A leucine on one helix of the target lies against framework, CDR2 and CDR3 residues of the starting nanobody all at once. The target is a DprA winged helix domain-containing protein from Caulobacteraceae, possibly just one domain of it.

Target sequence: MEDVLRALESFGGFREPERPFAPSPVPDTEIDAVRERVAALLSPTPVSRDELVRAAGAPASVVFAALVELTLAGRAELLPGGLVAGL

Starting nanobody: QVQLQESGGGLVQAGGSLRLSCTYSGQDSRLQAMGWFRQAPGKERETVATIFTSSGSTQYADAVKGRFTISRDNAKDTVYLEMNSLKPEDTAVYYCASVDMDRYGNLHLNWGQGTQVTVSS

Structure prediction before any mutation:
């Protein structure tokens, strides 16, 4: 998820803007590990995105990518107010 | 705000093919990923295929690997699901979904209205 940052800066405009990921130096196995750590932190009790980042001990961008993956896999539920629960 | 428009469903014989499409539109949001989900009668909704917008990375459910292909046309904000070698077990309502990040960094999951796919034996 990091490589988008570099693309935005090089363009100077707004196509696919926002801190997009450049190719992350983080290996796929580390990303998979962060995803499973985030999944383990989820419960039916909602938790904020920021709390997940702190508890997972990983860069925010990696945690957000993990949340997107878990959400699309049906393993996480996105709730109002930026909260997340486990499914 | 965010709108997803599906098309392409229908009735097809086993072994046949269909192509679903989904057009995304959203203001003040940054699209992170799109995907196709399905729900058969009496079953829970399940993930079929997903695509991440920045990397183009794709993921598929085991039941559809090698038969379905998800792809994206970045210029049109449109995602496609090409479904080949269809089986009666693929019969379901297919939903397009997106995950977007708002300006505060919060993630949101959005759903389309669904399109019926029926595979006759």
């Amino acid at each position: 998820m990091e490589d988008v940052l570099r693309a935005l800066e090089s363009f100077g405009g707004f196509r696919e803007p926002e801190r997009p990921f450049a190719p992350s130096p983080v290996p796929d196995t580390e990303i998979d590990a962060v995803r499973e750590r985030v999944a383990a932190l989820l419960s039916p009790t909602p938790v904020s995105r920021d709390e997940l980042v702190r508890a997972a001990g990983a860069p925010a961008s990696v945690v957000f990518a993990a949340l997107v993956e878990l959400t699309l896999a049906g393993r996480a539920e996105l709730l109002p107010g930026g909260l997340v629960a486990g499914l | 705000q965010v709108q997803l428009q599906e098309s392409g469903g229908g009735l097809v014989q086993a072994g046949g093919s269909l192509r679903l499409s989904c057009t995304y539109s959203g203001q003040d949001s940054r699209l992170q990923a799109m995907g196709w989900f399905r729900q058969a009668p009496g079953k829970e909704r399940e993930t079929v295929a997903t695509i991440f917008t920045s990397s183009g990375s794709t993921q598929y459910a085991d039941a559809v690997k090698g038969r379905f292909t998800i792809s994206r046309d970045n210029a049109k904000d449109t995602v496609y699901l090409e479904m080949n070698s269809l089986k009666p077990e693929d019969t379901a309502v297919y939903y397009c979904a997106s995950v977007d990040m708002d300006r505060y960094g919060n993630l949101h999951l959005n759903w389309g209205q669904g399109t019926q796919v029926t595979v006759s034996s």

Every structure and verdict here comes from computation, and no affinity is measured. Numbering runs sequentially along each chain, without an antibody scheme. That leucine is the target's Leu72, a helical turn from Val68. Each step makes one change to the nanobody's working design, the best so far.

Problem 1. Would the p.Leu107Phe variant bind the target less well than the working design?

Solution. Yes, it is predicted to bind less well. Leu107, in CDR3, rests against the target's Val68 and Leu78, whereas the phenylalanine variant has no reliable modelled pose. A rigid ring may be too bulky here. Leucine stays.

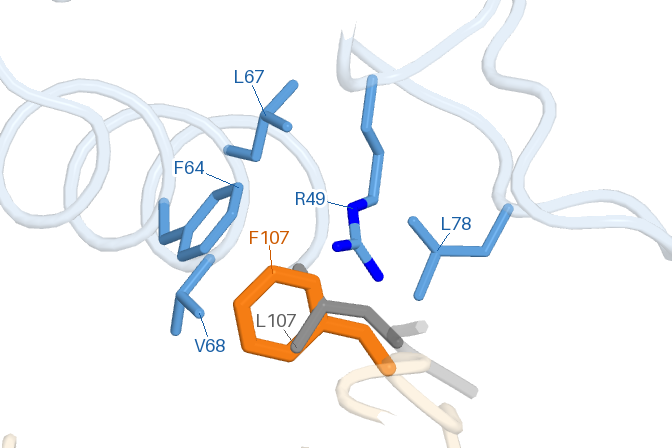
The change p.Leu107Phe near target Val68 and Leu78, with the old side chain gray, the new one orange and target residues blue. Each close-up shows one of several predicted models, with close polar atoms joined by dashes; the discussion ignores those that don't recur across predictions.

Problem 2. If p.Val99Thr were made, would binding suffer?

Solution. Yes, predicted binding suffers badly. Val99 of CDR3 nestles against the target's Val68 and Leu72. Threonine is similar in shape but swaps a methyl for a hydroxyl, which probably finds no partner among these nonpolar groups. The complex becomes uncertain, and valine is kept.

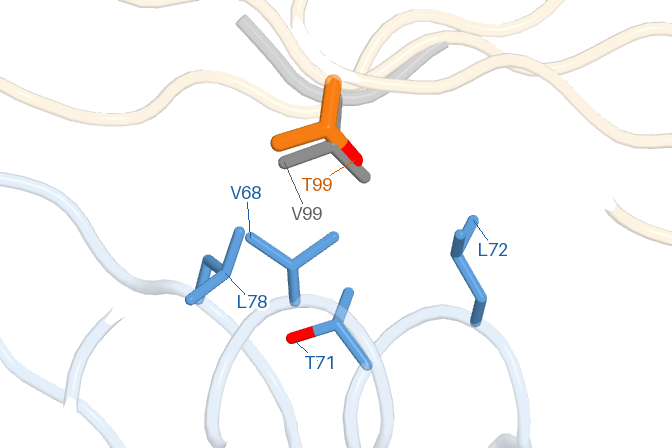
The change p.Val99Thr beside target Val68, Thr71, Leu72 and Leu78.

Problem 3. Rank p.Leu109Val against the working design: which binds more strongly?

Solution. The working design, by a wide predicted margin, so it stands. Leu109 in CDR3 leans on the target's Thr71. The valine variant cannot be placed with confidence, perhaps because a shorter side chain branched next to the backbone fits poorly.

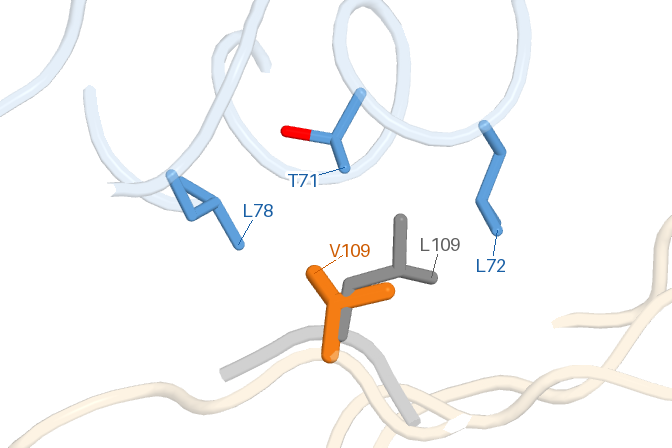
The change p.Leu109Val near target Thr71, Leu72 and Leu78.

Problem 4. Does p.Leu107Ile improve binding, or is it a liability?

Solution. It is a large predicted liability and is dropped. Leucine's contacts with target Val68 and Leu78 give way to an unresolved binding mode. Isoleucine is just as large and hydrophobic, which suggests that the position of the branch matters.

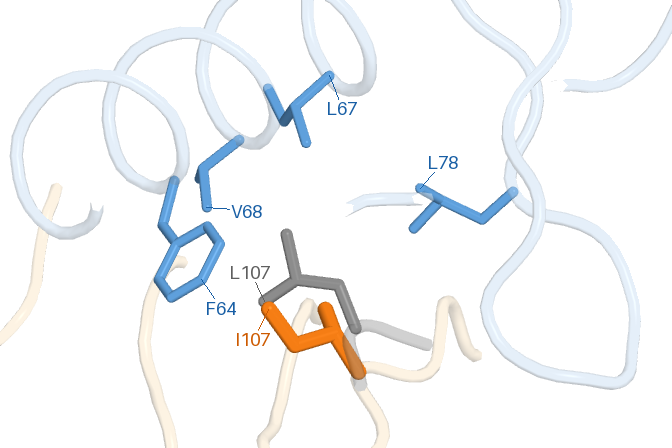
The change p.Leu107Ile among target Phe64, Leu67, Val68 and Leu78.

Problem 5. Consider p.Leu109Ile. Does it raise, lower or preserve binding?

Solution. It lowers predicted binding, though less than valine does. No dependable pose shows whether the contact with target Thr71 survives. Restoring the lost carbon may help, but leucine's shape still seems preferred, and it remains.

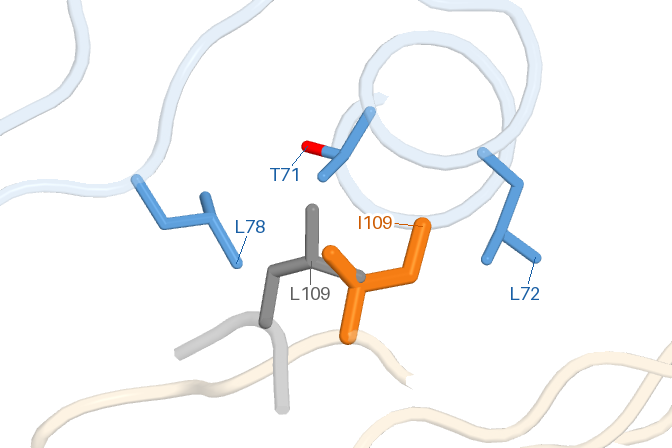
The change p.Leu109Ile near target Thr71, Leu72 and Leu78.

Problem 6. Would the p.Phe52Met variant bind less well than the working design?

Solution. No, it is expected to bind better. Phe52 in CDR2 covers the target's Val68, Glu69 and Leu72. As the nanobody shifts, methionine keeps Val68 and Glu69 and trades Leu72 for Ala65. A flexible chain plausibly follows the helix more closely than a flat ring. Met52 enters the working design.

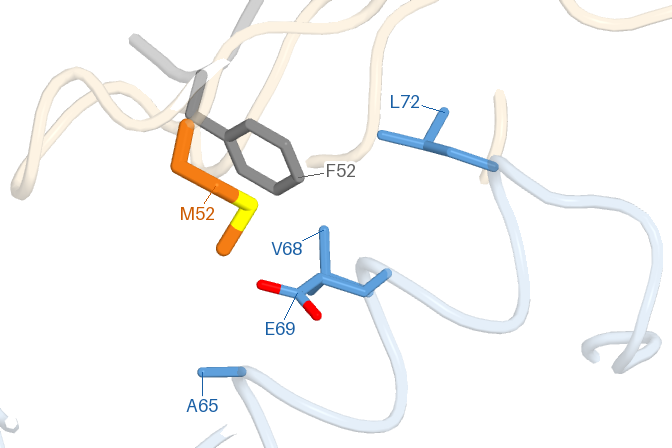
The change p.Phe52Met along target Ala65, Val68, Glu69 and Leu72.

Problem 7. If p.Met101Trp were made, would binding suffer?

Solution. Yes, heavily, according to the prediction. Met101 of CDR3 lies against the target's Phe64. Tryptophan could in principle pair with that ring, but the variant yields no trustworthy arrangement, so the contacts cannot explain the loss. Methionine is retained.

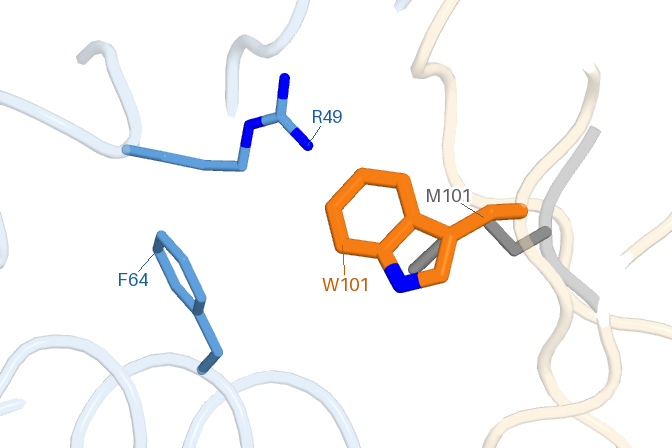
The change p.Met101Trp near target Arg49 and Phe64.

Problem 8. Which binds more strongly, p.Thr50Val or the working design?

Solution. The working design is predicted to, and it carries on. Thr50 in CDR2 touches the target's Leu72, so a nonpolar replacement looks reasonable, yet valine leaves the pose in doubt. The hydroxyl may support the nanobody's own structure, although the target contacts do not show this.

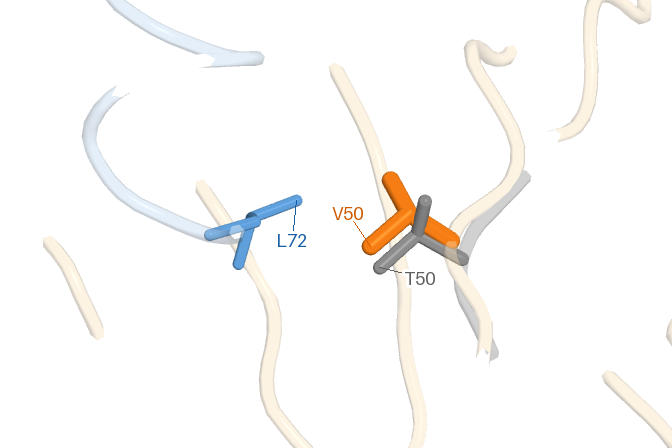
The change p.Thr50Val beside target Leu72.

Problem 9. Does p.Leu107Arg improve binding, or is it a liability?

Solution. It is a severe liability in the model, with no convincing pose. Arginine brings a long, charged chain to where leucine meets the target's nonpolar Val68 and Leu78, and burying that charge is probably costly. Leu107 stays.

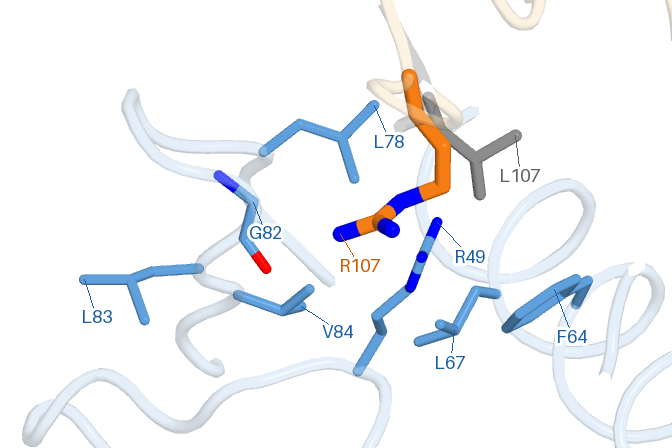
The change p.Leu107Arg near target Arg49, Phe64, Leu67 and Leu78.

Problem 10. Consider p.Ser57Arg. Does it raise, lower or preserve binding?

Solution. It raises predicted binding greatly. Ser57 in CDR2 only grazes the target's Asp28. In a shifted pose, arginine forms salt bridges with target Asp28, Asp32 and Glu69 and lies against Ile31. Its length and positive charge suit this acidic cluster, apparently outweighing repulsion from the target's nearby Arg35. Arg57 is carried forward.

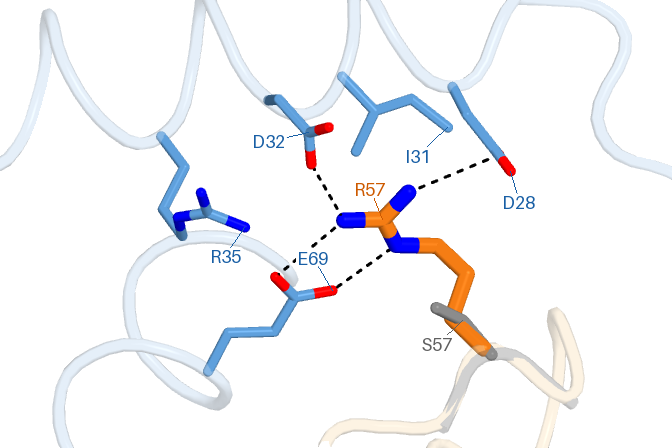
The change p.Ser57Arg among target Asp28, Ile31, Asp32, Arg35 and Glu69.

Problem 11. With Arg57 present, would the p.Met101Trp variant bind less well than the working design?

Solution. No, it is predicted to bind about as well. Met101 now just brushes the target's Phe64, while tryptophan reaches both Phe64 and Arg49 as the nanobody repositions. Arg57 may anchor the complex enough to tolerate a change that was damaging earlier. With no gain, methionine stays.

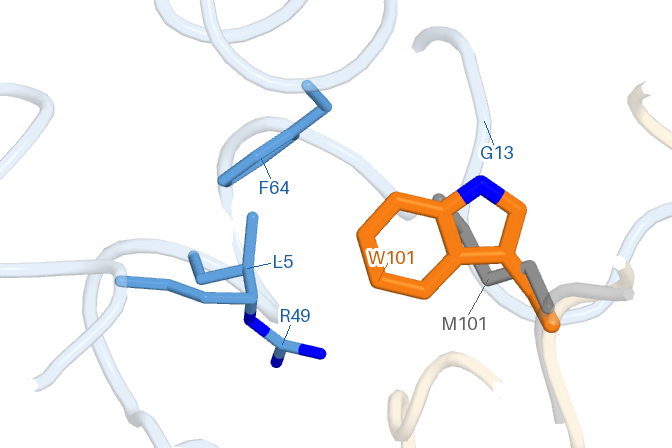
The change p.Met101Trp near target Leu5, Gly13, Arg49 and Phe64.

Problem 12. If p.Met34Tyr were made, would binding suffer?

Solution. No, predicted binding improves, and Tyr34 joins the working design. Both the old and new side chains at this CDR1 position have only a glancing contact with the target's Leu72. Contacts therefore do not explain the gain, which may arise within the nanobody.

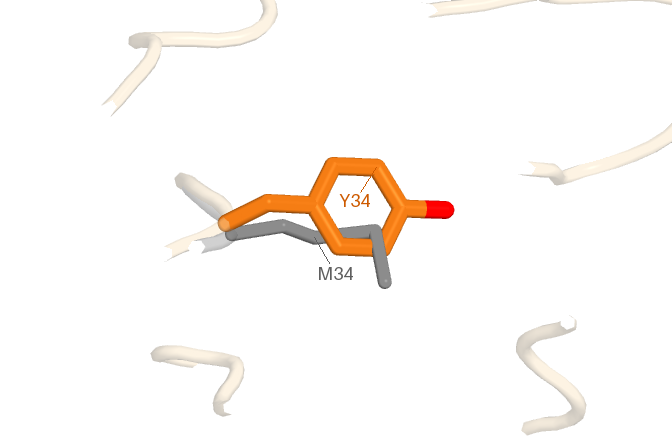
The change p.Met34Tyr, with no target residue close enough to be drawn.

Problem 13. Rank p.Met101Trp against the working design, which now carries Tyr34: which binds more strongly?

Solution. Neither, as they look equivalent in the prediction. Methionine sits against the target's Phe64, and tryptophan again adds Arg49 in an altered pose. Touching more of the target need not improve a design, and Met101 is kept.

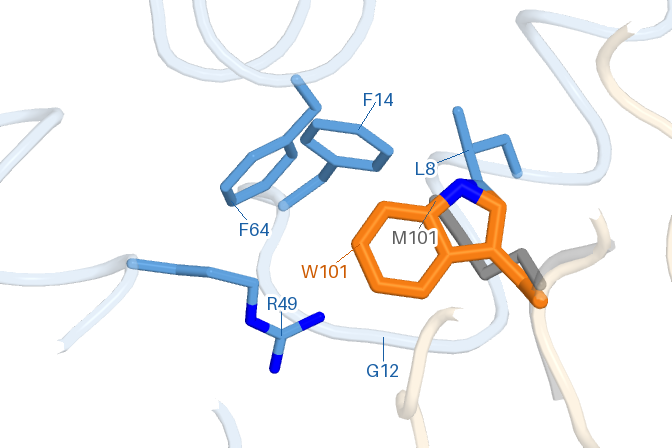
The change p.Met101Trp near target Leu8, Gly12, Phe14, Arg49 and Phe64.

Problem 14. Does p.His108Gln improve binding, or is it a liability?

Solution. Neither, since the computed effect is neutral. At this CDR3 position, histidine and glutamine alike merely skim the target's Leu78, so exchanging one polar group for another probably matters little. Histidine remains.

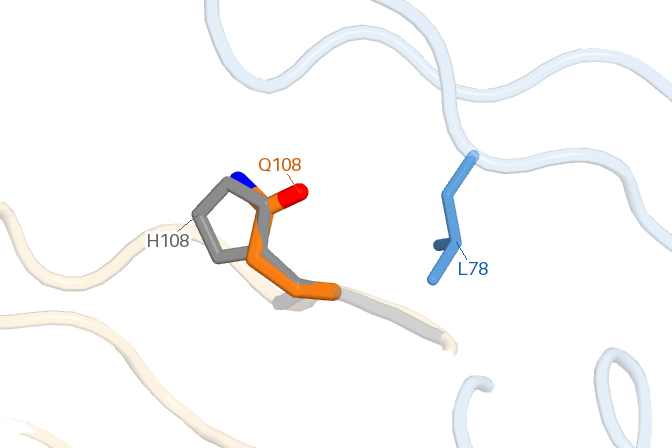
The change p.His108Gln near target Leu78.

Problem 15. Consider p.Tyr34Phe. Does it raise, lower or preserve binding?

Solution. It lowers predicted binding. The marginal contact with target Leu72 persists, and the side chain loses only its hydroxyl. That implicates the hydroxyl in tyrosine's advantage, although no target contact reveals its role. Tyr34 stays.

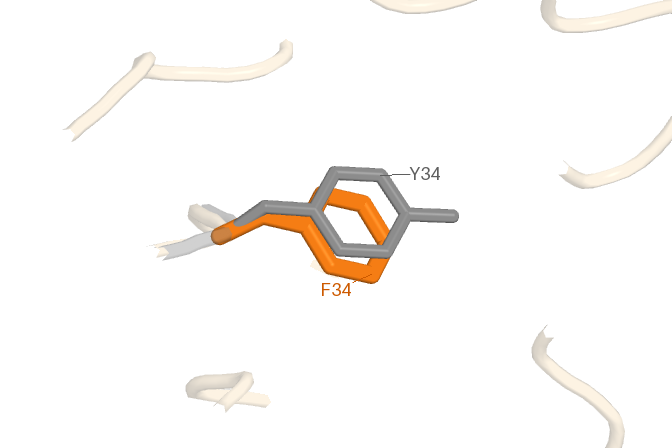
The change p.Tyr34Phe, with no target residue near enough to appear.

Problem 16. Would the p.Leu109Phe variant bind less well than the working design?

Solution. Yes, weaker binding is predicted, and leucine is retained. Leu109 now only lightly touches the target's Thr71, Leu72 and Leu78. Phenylalanine presses on Leu72 and the nanobody moves, letting its Gln59 contact target Glu69 and hydrogen-bond to that residue's backbone. However, the nanobody's Gln32 and Val99 lose their packing on Val68, and its Phe37 loses Leu72. The ring seems to disrupt more than it adds.

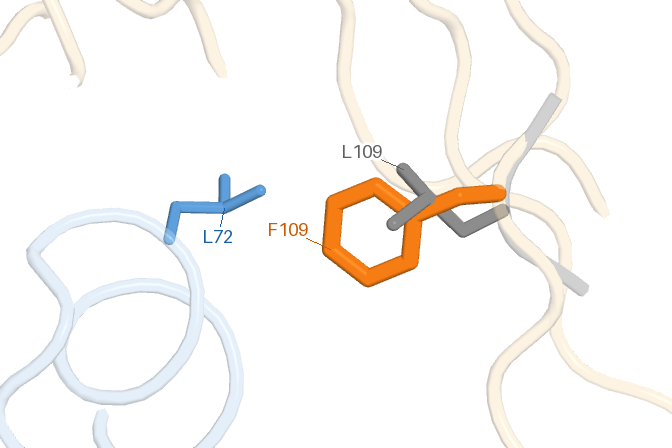
The change p.Leu109Phe beside target Leu72.

The best design overall combines p.Met34Tyr, p.Phe52Met and p.Ser57Arg. It has a confidently modelled interface and is predicted to bind far better than the start.

Final nanobody: QVQLQESGGGLVQAGGSLRLSCTYSGQDSRLQAYGWFRQAPGKERETVATIMTSSGRTQYADAVKGRFTISRDNAKDTVYLEMNSLKPEDTAVYYCASVDMDRYGNLHLNWGQGTQVTVSS

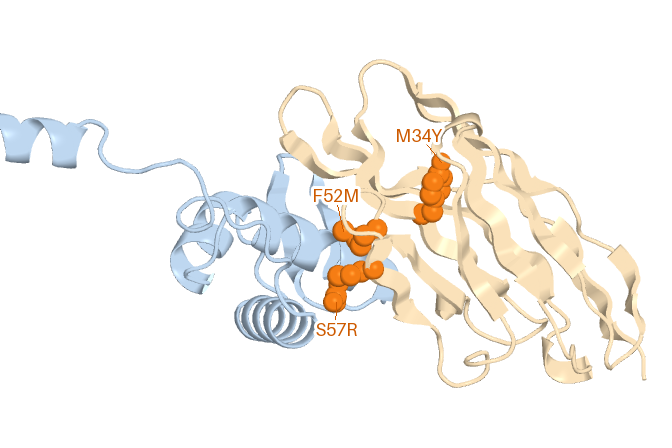
The whole final complex, with the target pale blue, the nanobody pale orange and side chains that differ from the start as orange spheres.

The predictions favor a binder that fits closely over the target's nonpolar patch at Val68, Leu72 and Leu78. Val99 and Leu107 supply aliphatic packing there, joined by Gln32, Phe37 and Thr50, while flexible Met52 follows the helix and Met101 meets target Phe64. The nanobody's Thr47 hydrogen-bonds to the backbone of target Leu72, and the backbones of its Tyr104 and Gly105 bond to target Arg49. The largest predicted gain comes from a long, positive side chain at position 57, facing target Asp28, Asp32 and Glu69. Tyrosine is favored at 34, despite little direct contact.

The predictions disfavor a hydroxyl at 99, a charge at 107, and rings or branching next to the backbone in place of Leu107 or Leu109. They also argue against losing the hydroxyl at 34 or 50. Tryptophan at 101 and glutamine at 108 offer no predicted advantage.